Side-chain replacements in a minibinder against a Bacillota nucleotidyltransferase

The target was a nucleotidyltransferase from Bacillota.

Target sequence: METKREELTIHIEVLKRALATLEEVLPMPYTEIVRDATIQRFEYTFELAWKLFRKVAKIEGIDVASPRQALRTMYELKIIEDIDVWFEFLEDRNRTSHTYNRITAEQVFESAQRMPSILQQSLQKIEQKYTS

Starting binder sequence: SLEELRERARLTLEALDKMLQLQAAYAATGGESEEKRQAFEKFKKGFFAFLDGEASPEVLREFLEAAQ

Predicted starting complex, target first:
């Protein structure tokens, strides 16, 4: 119990640092370099987020095997409110494994700009319920 | 173990820092340096492999060293 709570706190700290790196580029004027940096920061921030969700599910006694299952579980736990937007983030994260498509990059860039505020809401709920 | 978790967290934060350094180095060339672009992409692949559990902490340390 104590180790799982400390484990969760460590993961939250790492995720907050990743999220901050994404938030730093949001106000920067658009260039293709800034866009690509934004997408990369979205990639690792999303990766850390769903792994945190997996740890939360584990605390609730639920083993999830995929990001999609993690998101469904967080919706059932009311940690996330809009599961459709999170499925869009997952789809966009899956698209970032390809660098050939400018249209795909711009679609992911839009999700990267939306995710920070939505993720902050979920982080606050996790902290309130599991760490404070 | 908690010690292992703290070490993985430290490595993850160090890797994020390196990602920012490599992005800044590439941006400083105005996107003109293929060498710096490739250095960034190589490091990113190693970092994501580590996050996915496909690369060990030792492998990530090698990527951090090579990116100096």

None of these binders was made or tested, and all structures and outcomes are computed predictions.

The first candidate changed E to V at position 41, in the binder's second helix, where the glutamate only grazed target Q40. Against the starting design, predicted binding was a tie. The valine found no lasting contact, suggesting that this position contributed little. The starting design remained the running best.

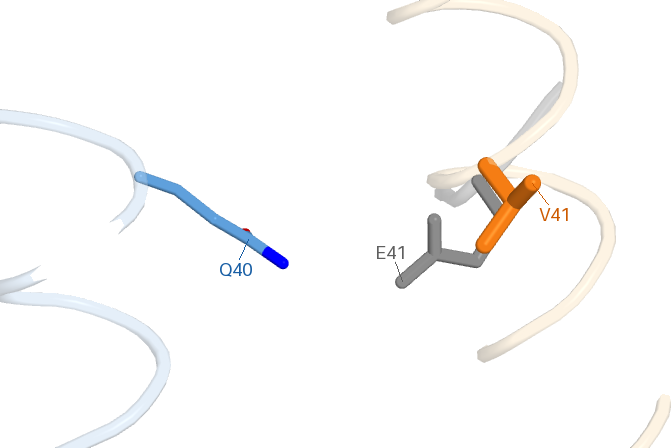
E to V at position 41 near target Q40, with the old side chain gray, the new one orange and target residues blue. In every panel, a dashed line is a polar contact in that particular model; the text follows the consensus of the predictions, so the two can differ.

Next came L to D at position 5, in the first helix, where the leucine rested against target E7. Predicted affinity improved. The aspartate formed a salt bridge with target K55, though it also lay against the like-charged E7. Binder L2 gained contact with target E7 and I10, including a backbone hydrogen bond to E7. A small polar residue may have suited these charged surroundings better than leucine. The replacement was kept.

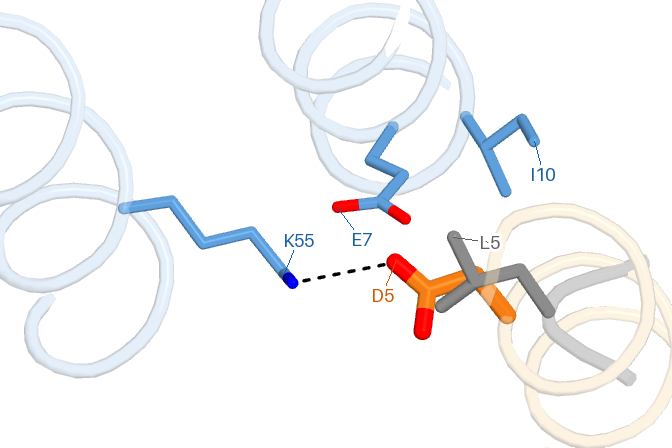
L to D at position 5, with target E7, I10 and K55.

L to G at position 16 removed a first-helix side chain that had touched target A18 and Y44. With it in place, the modelled binder appeared to outbind the running best. The glycine only skimmed target V14. Binder Q23 gained packing against target Q40 and binder D52 a salt bridge with target K51, while binder L2 lost its hydrogen bond and binder L51 its contact with target Y44. Glycine usually destabilizes a helix, but removing bulk may have let the binder settle differently. This became the running best.

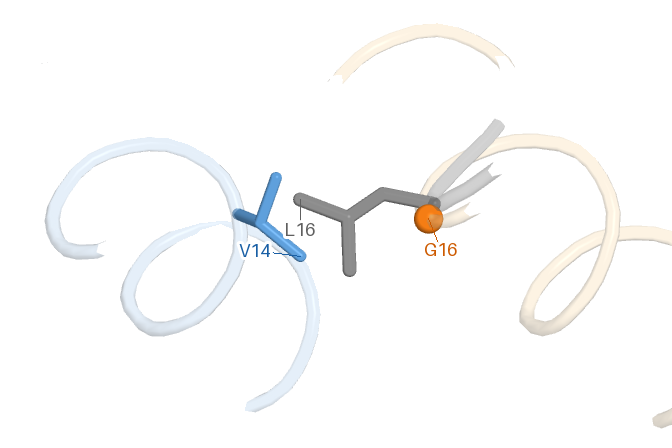
L to G at position 16 near target V14, with the old binder overlaid on the new pose.

L to M at position 13 altered a first-helix residue in faint contact with target I10, E13, V14 and R17. According to the model, it likely diminished binding. The methionine pressed more closely on those same residues, so the contacts did not explain the loss. Leucine stayed.

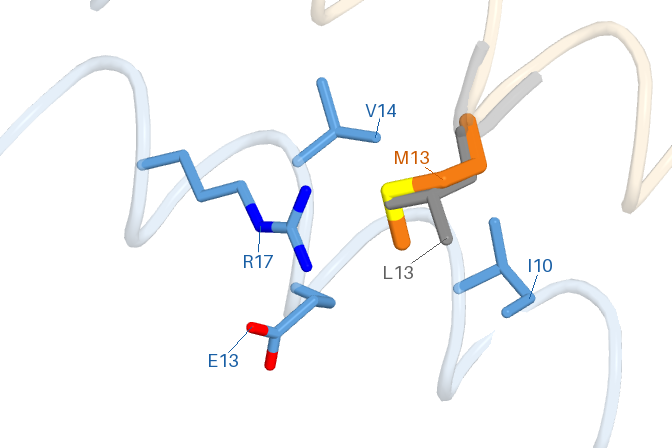
L to M at position 13, with target I10, E13, V14 and R17.

F to H at position 48 replaced a second-helix ring that lay against target Y44, E47, L48 and K51. The predicted consequence was greatly weakened binding. The histidine merely brushed target E43. Its smaller, more polar ring probably could not cover the surface formed by the target's tyrosine, leucine and the carbon stems of its charged residues. The candidate was dropped.

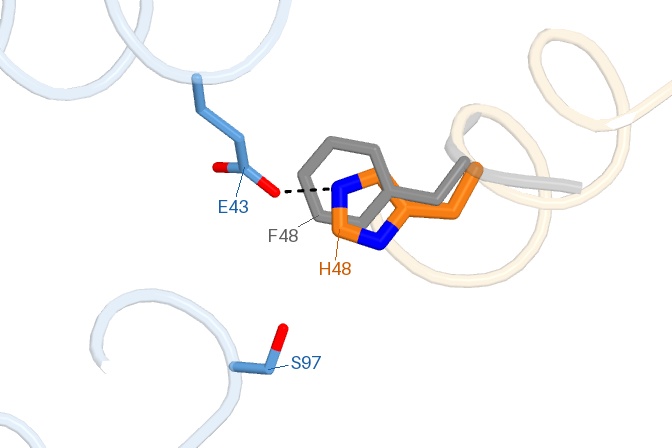
F to H at position 48, with target E43 and S97 and the old binder overlaid on the new pose.

Another candidate combined F to V at position 40 with F to E at position 48, both in the second helix. Binder F40 had touched target Q40 and Y44, and binder F48 the patch from target Y44 to K51. Checked computationally, the pair looked like a major downgrade. The binder could not be placed reliably, leaving no new contacts to interpret. Losing both rings and bringing a negative charge near target E47 were plausible causes, but the effects could not be separated. Neither replacement was kept.

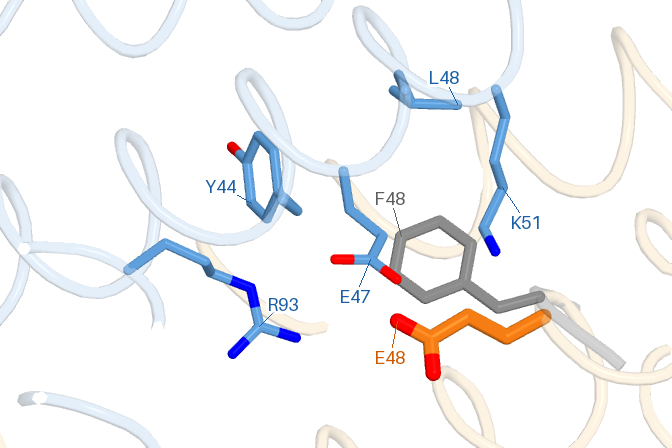
F to E at position 48, with the variant overlaid on the earlier pose beside target Y44, E47, L48, K51 and R93.

F to L at position 47 changed a second-helix residue that just reached target V14 and L48. Compared with the running best, computed binding was about level. The leucine held no consistent contact, so this ring, unlike its neighbor at 48, seemed dispensable. The running best was unchanged.

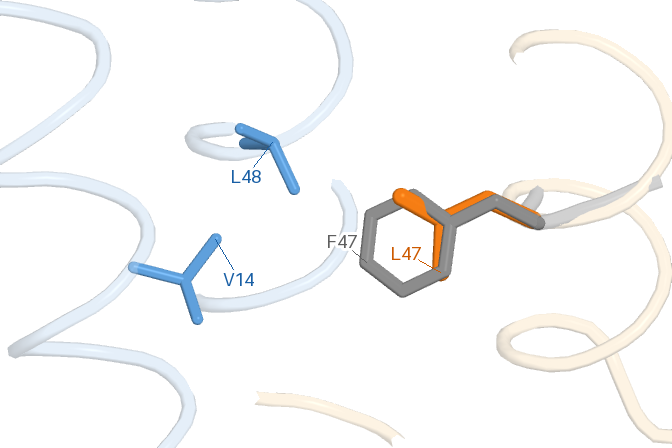
F to L at position 47, with target V14 and L48.

D to E at position 52 lengthened a second-helix side chain that formed salt bridges with target K51 and R54. Predicted affinity worsened. The glutamate lost those bridges and sat near the like-charged target E47. The extra methylene probably carried the charge away from its partners, so the same charge was not enough. Aspartate was retained.

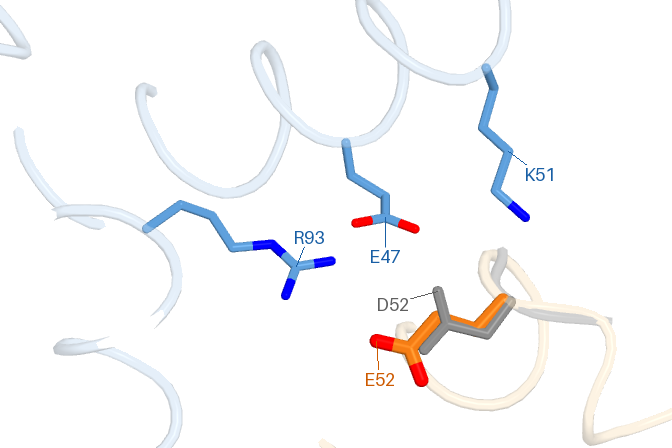
D to E at position 52, with target E47, K51 and R93 and the old binder overlaid on the new pose.

K to R at position 44 replaced the second-helix lysine that formed a salt bridge with target E43. With arginine in place, the binder was predicted to fall far short of the running best. The arginine kept the bridge and added a hydrogen bond to target Q40, so the contacts alone did not account for the drop. Its broader charged group may have been harder to fit. Lysine stayed.

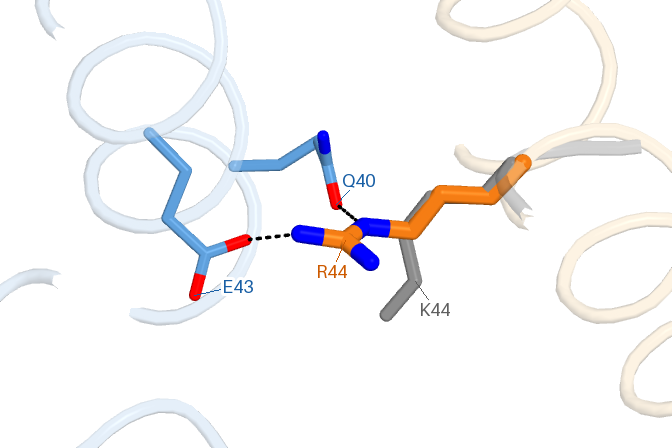
K to R at position 44, with target Q40 and E43 and the old binder overlaid on the new pose.

L to I at position 20 reshaped a first-helix residue nestled among target R17, A18, T21 and Y44. The model indicated that this likely diminished binding severely. The isoleucine still met target Y44 and reached R41, but lost R17, A18 and T21. Isoleucine branches closer to the backbone, which presumably spoiled a fit that depended on shape as well as hydrophobicity. It was discarded.

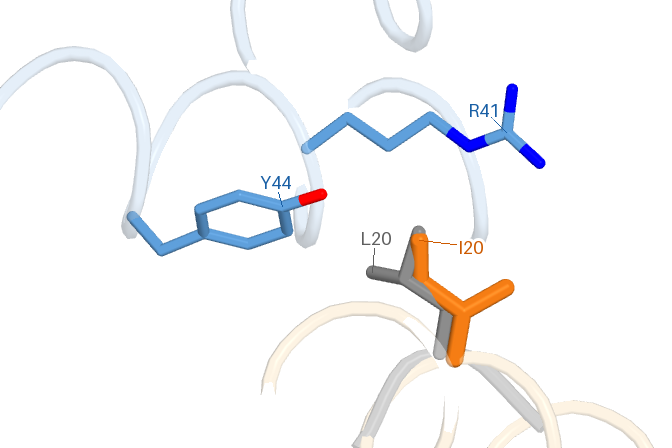
L to I at position 20, with target R41 and Y44 and the old binder overlaid on the new pose.

F to S at position 48 again replaced the ring lying against target Y44, E47, L48 and K51. The computed consequence was much weaker binding. The serine had no stable partner, the binder shifted, and binder Q23 lost its packing against target Q40. A large ring here apparently helped hold the whole binder in position. Phenylalanine stayed.

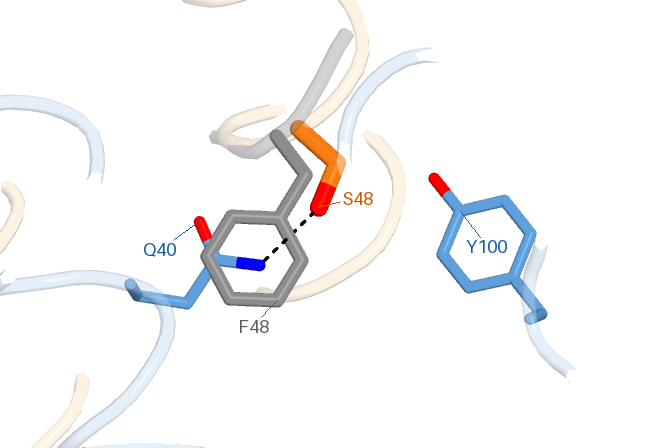
F to S at position 48, with target Q40 and Y100 and the old binder overlaid on the new pose.

Y to H at position 26 changed a first-helix ring that leaned on target Q40. In the calculation, it looked like a wash. The histidine touched Q40 only lightly, suggesting that a smaller ring and a looser contact were tolerable here. Tyrosine was left in place.

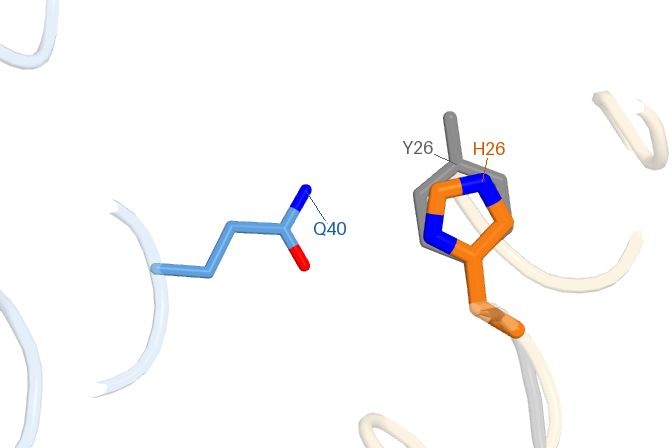
Y to H at position 26, with target Q40.

D to S at position 5 replaced the aspartate introduced earlier, which by now touched target T3 and sat near the like-charged E7. Against the running best, the prediction was a draw. The serine lay against E7 and hydrogen-bonded to it. This suggested that the earlier gain owed more to a small polar side chain than to negative charge. Aspartate was carried on.

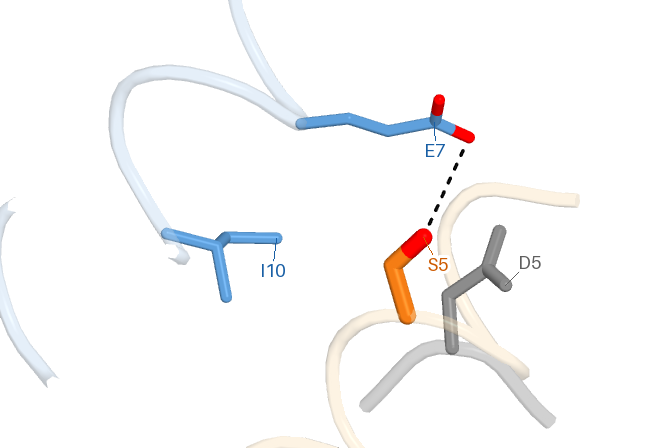
D to S at position 5, with target E7 and I10 and the old binder overlaid on the new pose.

L to F at position 51 enlarged a second-helix residue resting on target K51. Expected affinity declined. The ring reached target H11 and L48 as well as K51. Binder D5 gained a hydrogen bond to target T3, binder R8 a salt bridge with target E7, and binder L13 closer contact with target E13. These additions left the decline unexplained, and the candidate was set aside.

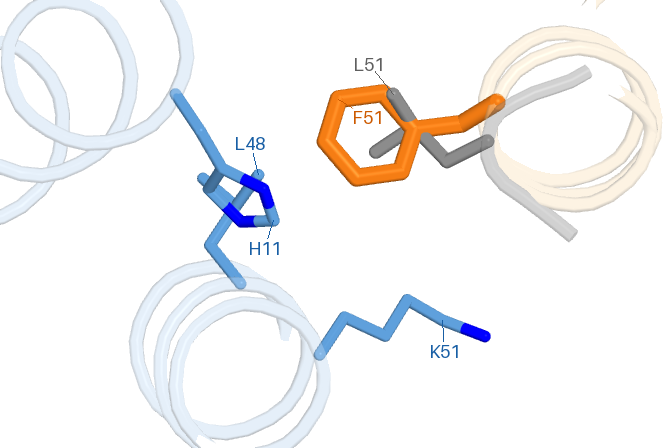
L to F at position 51, with target H11, L48 and K51.

A to N at position 9 came together with F to Y at position 48. Binder A9, in the first helix, had touched target I10, and binder F48 still lay against target Y44, E47, L48 and K51. With both in place, the binder was predicted to outperform the running best. The asparagine stayed on I10. The tyrosine hydrogen-bonded to target E43 and lay against E43, E47 and K51, giving up Y44 and L48. Binder T12, L13 and K44 gained packing against target H11, E13 and E43 respectively, and binder D5 no longer sat close to target E7. Keeping a large ring while adding a hydroxyl may have helped, but neither replacement was tried alone. Both were carried forward.

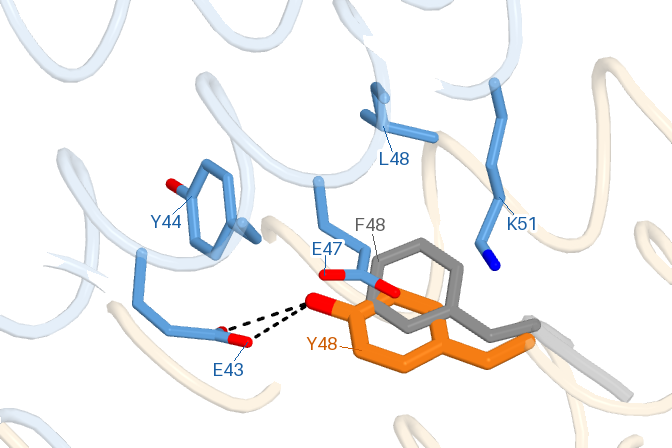
F to Y at position 48, with target E43, Y44, E47, L48 and K51.

Y to K at position 26 replaced the ring beside target Q40 with a flexible, positively charged chain. By the model's account, this likely reduced binding sharply. The lysine scarcely reached Q40. Binder Q23 lost its hydrogen bond to target R41, and binder T12 and L20 lost contact with target H11 and T21 respectively. Binder D5, D17 and L51 gained contacts with target T3, R17 and H11, in that order. Since histidine had been tolerated with similarly light contact, the cause may have been the added charge or the absence of any ring. Tyrosine was retained.

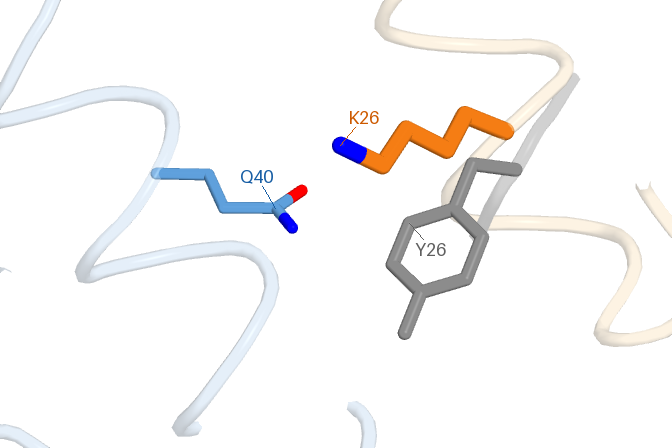
Y to K at position 26, with target Q40.

The best design overall carried L to D at position 5, A to N at position 9, L to G at position 16 and F to Y at position 48. It was predicted to bind far better than the starting design, with a confidently modelled interface.

Final binder sequence: SLEEDRERNRLTLEAGDKMLQLQAAYAATGGESEEKRQAFEKFKKGFYAFLDGEASPEVLREFLEAAQ

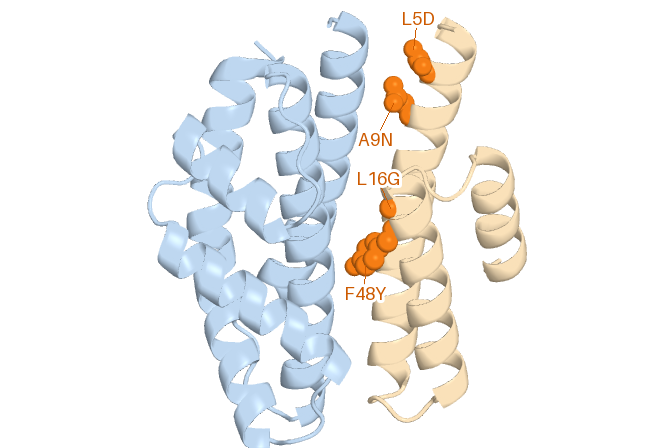
The final complex, with the target pale blue, the binder pale orange and side chains that differ from the start as orange spheres.

For this target, the predictions favored a large aromatic ring at binder position 48, with tyrosine reaching target E43, and leucine at 20, fitted among target R17, A18, T21 and Y44. They favored lysine at 44 opposite target E43 and the short aspartate at 52 opposite target K51 and R54. Binder M19 and F40 also covered target Y44, binder Q23 hydrogen-bonded to target Q40 and R41, and binder D17 paired with target R17, though none was varied alone. Glycine did better than leucine at binder position 16, a small polar residue suited 5, and either tyrosine or histidine served at 26. Positions 41 and 47 tolerated the replacements tried.

The predictions argued against histidine or serine at binder position 48, lysine at 26, methionine at 13 and phenylalanine at 51. They also disfavored the seemingly conservative isoleucine at 20, arginine at 44 and glutamate at 52, where side-chain shape and reach appeared to matter as much as chemical class.